Client: The target is a DUF3775 domain-containing protein from Legionellaceae.

Target sequence: MLNIDTETICDLLDKARQFQAKEEVSFPEETAEMDSLYVLADHQDDPVYQEVVEYIDDLRPDQQATLVALMYLGRGDYSQDEWEDAFNFAQDELTKCTGEYLLSRPSVADDIERGLNILGISYRE

Starting minibinder: MTAKEFFQKRVRLYESFIAQDLRSLAELAAQGKTGSKKYKFYERELTAFRKELDMAKRRLAAV

Here is the predicted structure of the unmutated complex.
């Protein structure tokens, strides 16, 4: 059905959540005023982030577009019957940094999971 | 990479995405399409990226 195996998508989402949870501990959203000391922590090792970005960027452009379109669908930018439109738009708008584009969004894992559900694909079932 | 370098990269990344969205909005406006679905899409994208840019800049300043 999709041009990426569902288990692969789920693994990518698990890793994205892993990185974003680690980032929340190191750099909480409300840190600028009270918890600036968390920002002083050394953040040299982010192997999960790099692993996910590199994996996504090594996918074929049509596979990258699938991930982006799933996010758009899960966000509500497109409905289920507009899947092909979402995919074509994502493919036309692809950047050289799709992995970073996706991971720059705190809700990306939730959005992609929701997009899968809209298409009738259960996360981890 | 250090926390400073990470947030510097993040700021540049968001600035790049914002610039792309502003260009897309300008192109659609020149076509008279400010009421279109695409225009509203880019407006939502722009708003989200500006919020994330502000957060990244605050974190960078605290390093």
């Amino acid at each position: 059905m999709l041009n990426i195996d569902t288990e692969t998508i789920c693994d990518l989402l698990d890793k994205a959540r892993q990185f974003q949870a680690k980032e929340e501990v190191s750099f909480p959203e409300e840190t600028a005023e009270m918890d600036s000391l968390y920002v002083l922590a050394d953040h040299q090792d982010d192997p999960v982030y790099q692993e996910v970005v590199e994996y996504i960027d090594d996918l074929r452009p049509d596979q990258q577009a699938t991930l982006v379109a799933l996010m758009y669908l899960g966000r509500g930018d497109y409905s289920q019957d507009e899947w092909e439109d979402a995919f074509n738009f994502a493919q036309d708008e692809l950047t050289k940094c799709t992995g970073e584009y996706l991971l720059s969004r705190p809700s990306v894992a939730d959005d992609i999971e929701r997009g899968l559900n809209i298409l009738g694909i259960s996360y981890r079932e | 990479m250090t926390a400073k370098e990470f947030f510097q990269k993040r700021v540049r990344l968001y600035e790049s995405f914002i610039a792309q969205d502003l260009r897309s909005l300008a192109e659609l406006a020149a076509q008279g399409k400010t009421g279109s679905k695409k225009y509203k899409f880019y407006e939502r994208e722009l708003t989200a990226f500006r919020k994330e840019l502000d957060m990244a800049k605050r974190r960078l300043a605290a390093v």

Consultant: All the structures and binding effects we discuss are computed predictions, not measurements.

Client: Can you tell me whether changing the binder by R44N and A62K damages the interface?

Consultant: No, predicted binding holds. Asn44 gives up a salt bridge to target Asp77, and Lys62 finds no lasting partner where alanine grazed target Leu40. That bridge seems dispensable, but with nothing gained, the starting design stays.

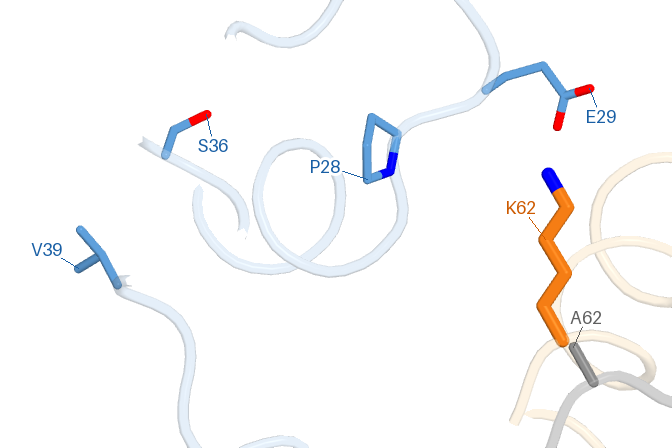
A62K, with the old side chain gray, the new one orange, and target Pro28, Glu29, Ser36 and Val39 blue. Throughout, dashed lines are the polar contacts of just the one model drawn; the text goes by what most predictions agree on, which may be fewer bonds.

Client: Is F6R with F7R an upgrade?

Consultant: No, a predicted downgrade. In the binder's first helix, Phe6 rests against target Phe19 and His43, and Phe7 against target Phe27. Charged arginines probably suit these aromatic surfaces poorly, though the mutant cannot be placed reliably, so its contacts are unknown.

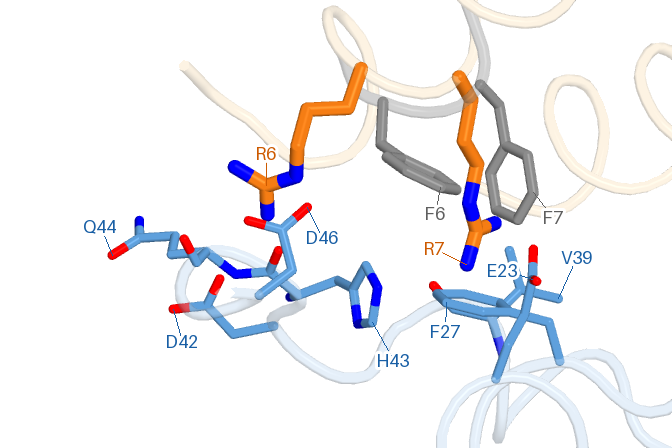
F6R and F7R laid onto the earlier pose, with target residues including Phe27 and His43.

Client: Good or bad for binding: K9M with S24K?

Consultant: Good, by prediction, and this becomes the best design so far. Met9 trades lysine's salt bridge with target Glu100 for packing against target Tyr49. Further along the first helix, Lys24 pairs with target Glu93, where serine had no steady partner. Either change could supply the gain.

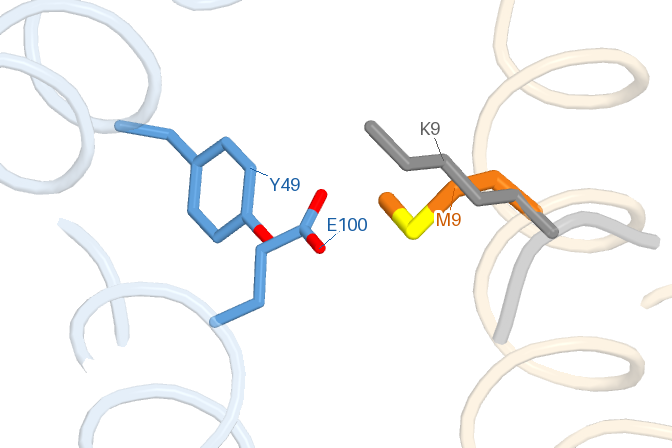
K9M beside target Tyr49 and Glu100.

Client: How would you describe the impact of D21T with Y42F?

Consultant: Positive, the predictions suggest, so both carry forward. In the second helix, Phe42 still lies against target Phe89 and now packs against target Glu93 instead of hydrogen bonding to it. Neither residue at binder position 21 holds a contact. These contacts do not readily explain the gain.

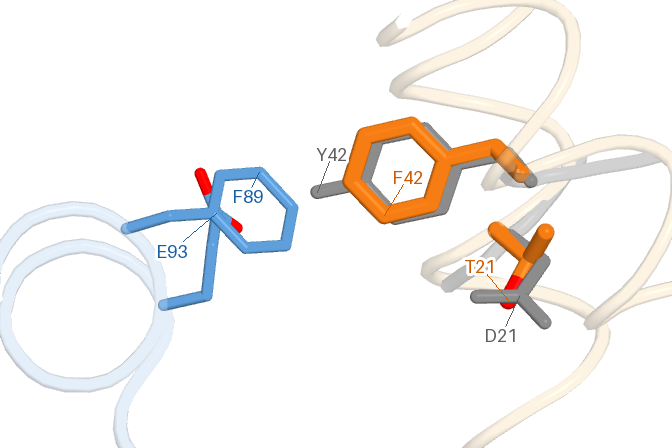
Y42F and D21T with target Phe89 and Glu93.

Client: Does K38H with R59E damage the interface?

Consultant: Yes, modelled binding suffers. His38 keeps lysine's contact with target Phe89. Glu59 still touches target Phe27 but loses arginine's hydrogen bond to that backbone and its salt bridge to target Glu23. A carboxylate can replace neither, which may explain the decline.

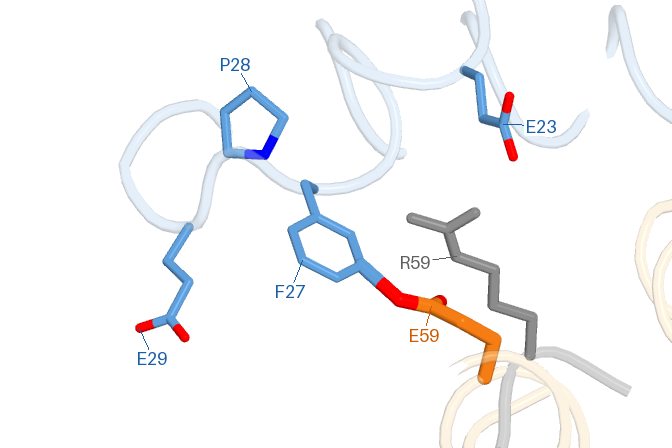
R59E among target Glu23, Phe27, Pro28 and Glu29.

Client: Is K24E with F42Q an upgrade?

Consultant: No, a large predicted downgrade. Glu24 puts a negative charge beside target Glu93, replacing a salt bridge, while Gln42 only skims target Phe89 and Glu93. Repulsion and lost ring packing probably combine. Binder Met55 also leaves target Glu29.

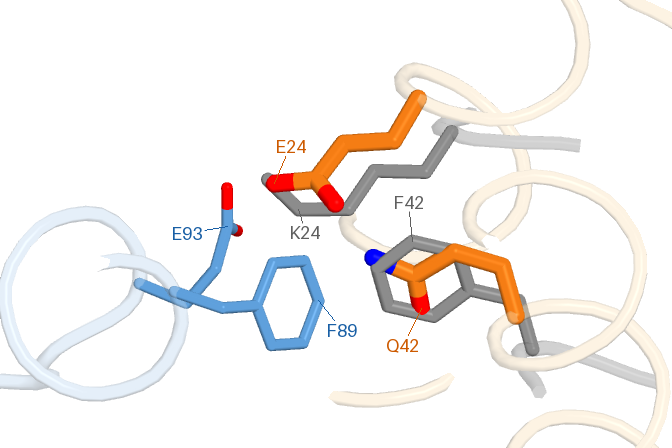
K24E and F42Q near target Phe89 and Glu93.

Client: Good or bad: M9Y with A62I?

Consultant: Good for predicted binding, making this the best design so far. Tyr9 keeps the packing against target Tyr49 and adds hydrogen bonds to it and target Glu100. Ile62 reaches target Phe27, where alanine only brushed target Met34. Binder Phe17 also gains contact with target Glu100 and Ser104. Both changes plausibly help.

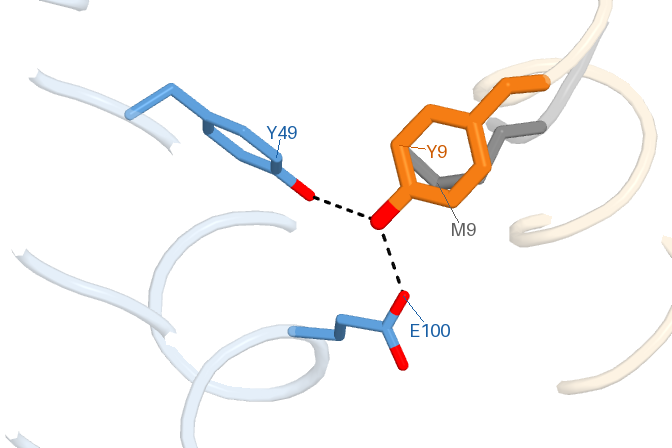
M9Y with target Tyr49 and Glu100.

Client: What impact do F17W and R59W have?

Consultant: Strongly negative, by prediction. Trp17 keeps phenylalanine's target partners, Glu100, Tyr101 and Ser104. Trp59 spreads over target Phe27, Pro28 and Tyr38 but loses the backbone hydrogen bond. Binder Phe6 shifts from target Phe19 and Tyr49 to Phe27, and binder Tyr9 loses its packing, so the bulkier rings may disturb the wider fit.

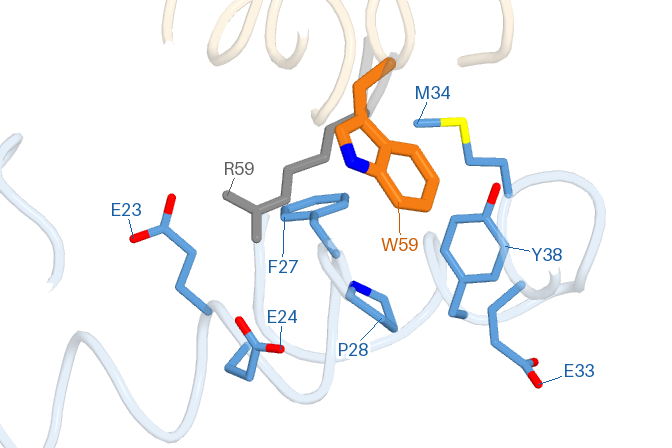
R59W with target residues including Phe27, Pro28 and Tyr38.

Client: Would K38S with F42M harm the interface?

Consultant: Yes, binding is expected to suffer badly. Lys38 lies along target Phe89 and, in this design, pairs with target Glu93; the short serine does neither. Met42 only grazes that pair. Small contact gains elsewhere apparently cannot make up for uncovering the target's ring.

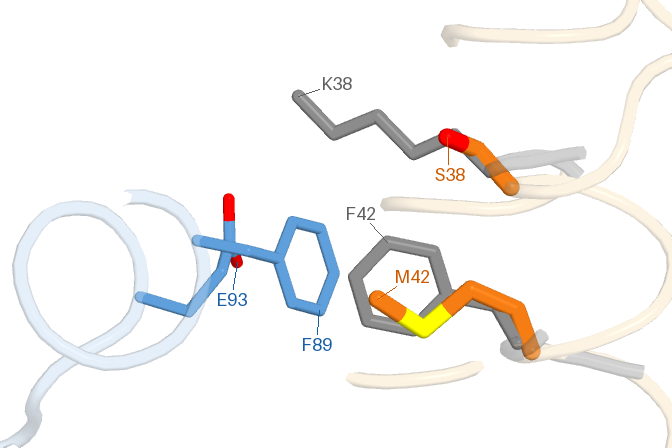
K38S and F42M beside target Phe89 and Glu93.

Client: Is F41L with R58Y an upgrade?

Consultant: No, a computed downgrade. Leu41 meets the same target residues as phenylalanine, Tyr72, Asp77 and Phe89, though perhaps less snugly. Tyr58 reduces a salt bridge with target Glu29 to a glancing touch. Either could be responsible.

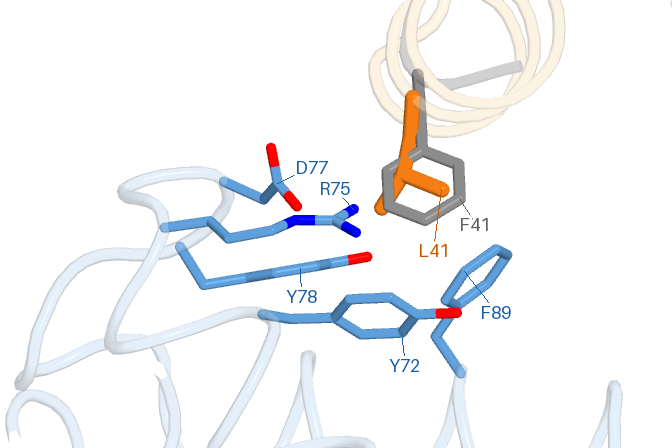
F41L among target Tyr72, Arg75, Asp77, Tyr78 and Phe89.

Client: Good or bad: Y9F with K38R?

Consultant: Very bad, the predictions say. Lacking the hydroxyl, Phe9 loses the hydrogen bonds to target Tyr49 and Glu100 and simply rests against the latter. Arg38 stays on target Phe89 but, despite its charge, drops the bridge to target Glu93. Binder Phe17 also loses target Glu100 and Ser104. Precise polar geometry seems to matter.

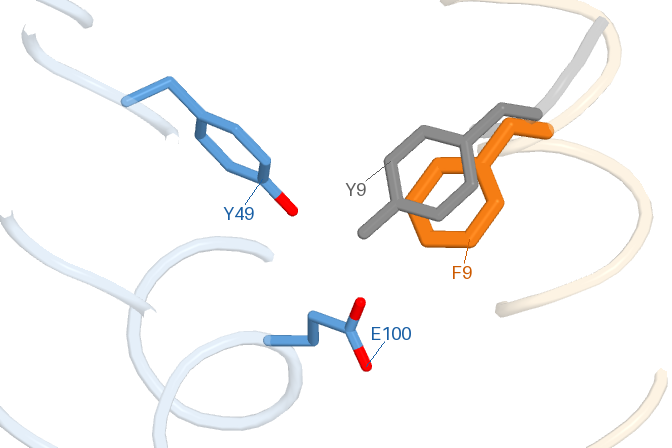
Y9F next to target Tyr49 and Glu100.

Client: How would you describe the impact of F41A with V63E?

Consultant: Strongly negative in the predictions. Alanine removes the ring that sits among target Tyr72, Asp77 and Phe89, and glutamate puts a charge where the binder's terminal valine meets target Phe27. Lost hydrophobic packing is a reasonable guess, but this mutant's placement is too uncertain to show contacts.

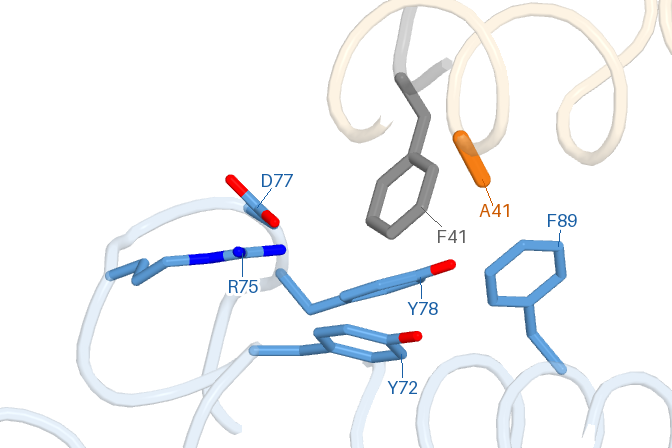
F41A with target Tyr72, Arg75, Asp77, Tyr78 and Phe89.

Client: Can you tell me whether F17L with R59L damages the interface?

Consultant: Yes, predicted binding weakens. Leu17 hardly reaches target Tyr101 and Ser104, which the ring covered. Leu59 contacts target Ser26 and Phe27, but its side chain cannot hydrogen bond. Binder Phe7 and Val63 also lose target Phe27, and binder Met55 loses target Glu29, suggesting a general loosening.

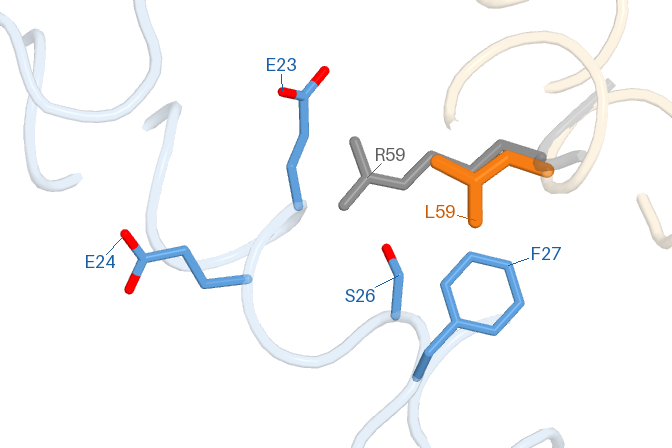
R59L near target Glu23, Glu24, Ser26 and Phe27.

Client: Is T2I with I62F an upgrade?

Consultant: No, more of a predicted sidegrade, and it is not kept. Phe62 adds target Leu37 to its contact with Phe27, while Ile2 loses a backbone hydrogen bond to target His43. Binder Arg10 gains a hydrogen bond to the target backbone as binder Arg59 loses its own. The effects may cancel.

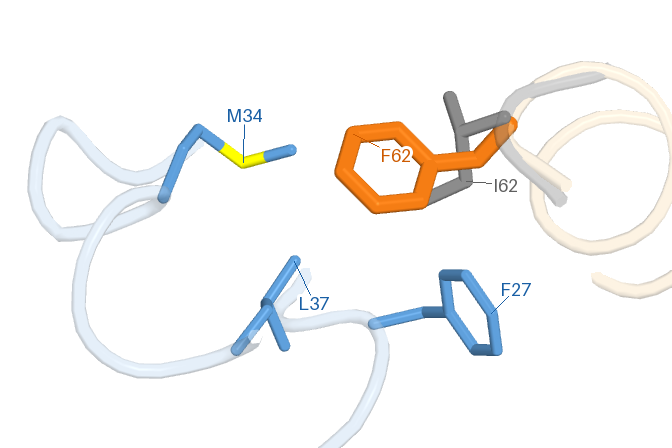
I62F with target Phe27, Met34 and Leu37.

Client: Good or bad: R44H with F49Y?

Consultant: Very bad for modelled binding. His44 loses the bridge to target Asp77. Tyr49 stays against target Tyr101 but hydrogen bonds to target Arg105 instead of packing against it. Since the R44N mutant tolerates losing that bridge, the added hydroxyl is suspect, although no mutant isolates it.

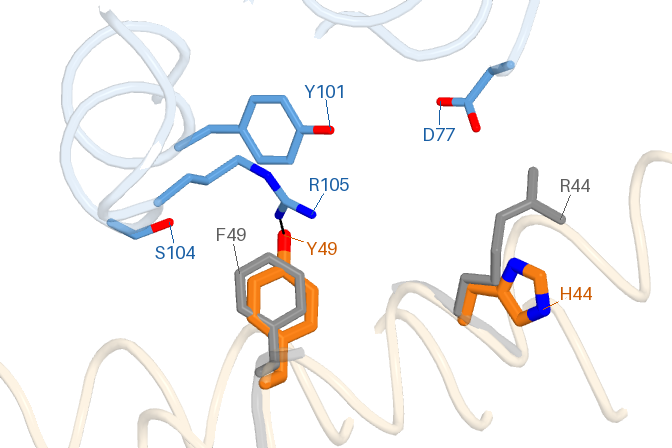
R44H and F49Y with target Asp77, Tyr101, Ser104 and Arg105.

Client: What is the impact of F6V with K38G?

Consultant: Sharply negative, by prediction. Val6 no longer reaches target Phe19 and Tyr49, and Gly38 has no side chain to offer target Phe89 or Glu93. Stripping both patches probably explains it, and glycine may also destabilize the helix.

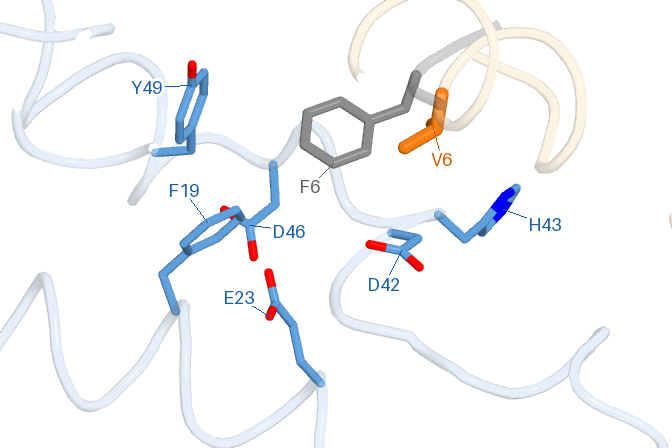
F6V with target residues including Phe19, His43 and Tyr49.

Client: Does Y9M with L13E hurt the interface?

Consultant: Yes, computed binding suffers. Met9 still touches target Tyr49 but lacks tyrosine's hydrogen bonds. Glu13 gains a hydrogen bond to target Tyr49, yet sits against target Glu100 as leucine did, probably now repelling it. Binder Phe17 also loses target Ser104.

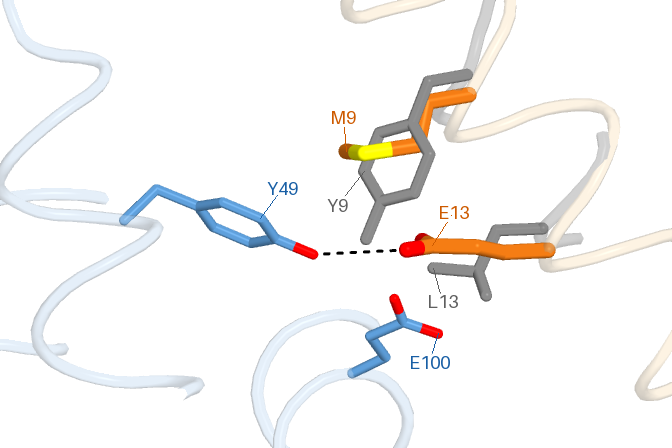
Y9M and L13E beside target Tyr49 and Glu100.

Client: Is T2S with F42Y an upgrade?

Consultant: No, a sidegrade in the predictions, so neither stays. Tyr42 keeps target Phe89 and restores the hydrogen bond to target Glu93. Ser2 loses the backbone bond to target His43 and just brushes target Gln44. Either ring seems acceptable at position 42, which cautions against crediting Y42F alone for the earlier gain.

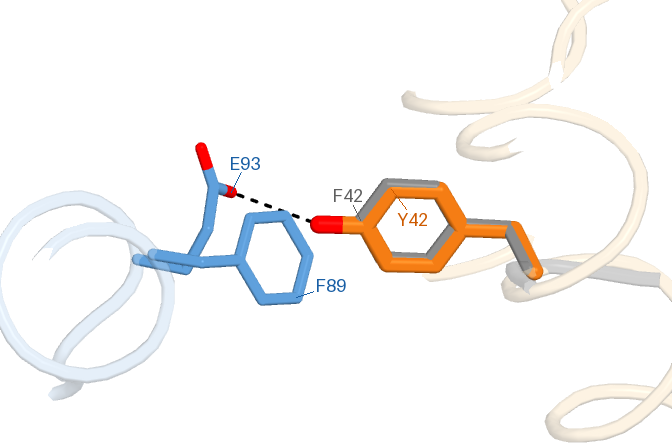
F42Y with target Phe89 and Glu93.

Client: Good or bad: M55F with R58L?

Consultant: Neither, as predicted, and the best design so far stands. Both positions let go of target Glu29, ending methionine's packing and arginine's salt bridge. Binder Arg10 gains a hydrogen bond to the backbone of target Leu103, while binder Arg59 loses its bond to target Phe27. The Glu29 contacts appear optional.

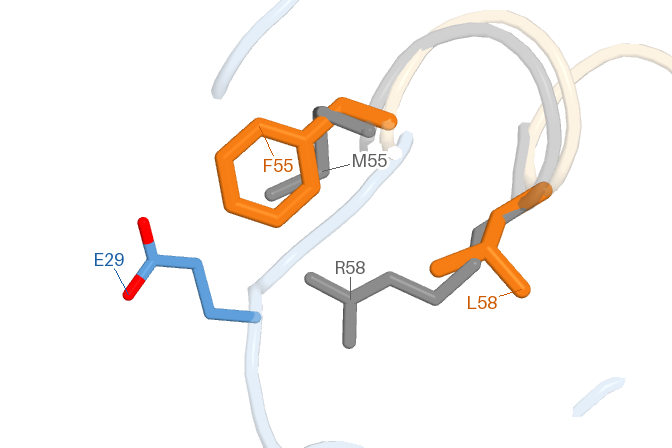
M55F and R58L near target Glu29.

Client: Which design is best overall?

Consultant: The one carrying K9Y, D21T, S24K, Y42F and A62I relative to the start. It is predicted to bind far better, with a confidently modelled interface.

Final sequence: MTAKEFFQYRVRLYESFIAQTLRKLAELAAQGKTGSKKYKFFERELTAFRKELDMAKRRLAIV

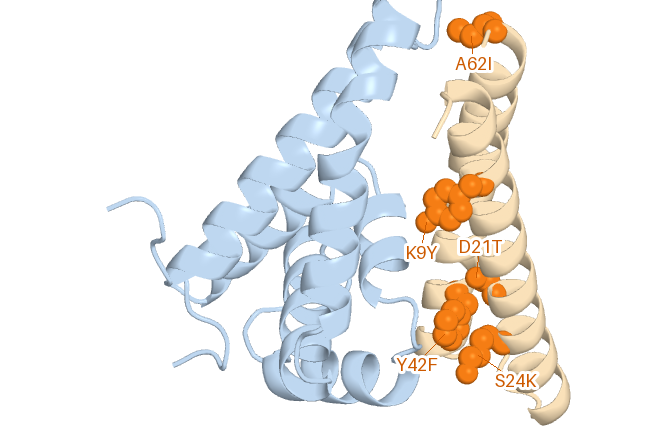
The final complex, with the target pale blue, the binder pale orange and side chains that differ from the start as orange spheres.

Client: What does this target want from a binder?

Consultant: The changes come in pairs, so individual preferences are inferences, but the predictions favor well-fitted aromatic rings on both helices. That means phenylalanine at binder position 6 against target Phe19 and Tyr49, at 17 and 49 around target Tyr101, and at 41 against target Tyr72 and Phe89. Position 42 accepts phenylalanine or tyrosine, while position 9 favors tyrosine, which hydrogen bonds to target Tyr49 and Glu100.

They also favor lysines at binder positions 24 and 38 facing target Glu93, and arginine at 59 with hydrophobic side chains at 7, 62 and 63 around target Phe27. Binder positions 2, 55 and 58 look more forgiving.

The predictions discourage shrinking the phenylalanines or swapping them for charged residues, and placing acidic side chains near target Glu23, Glu93 or Glu100. Extra bulk at 17 and 59 or a hydroxyl at 49 also looks risky, even when it brings new contacts.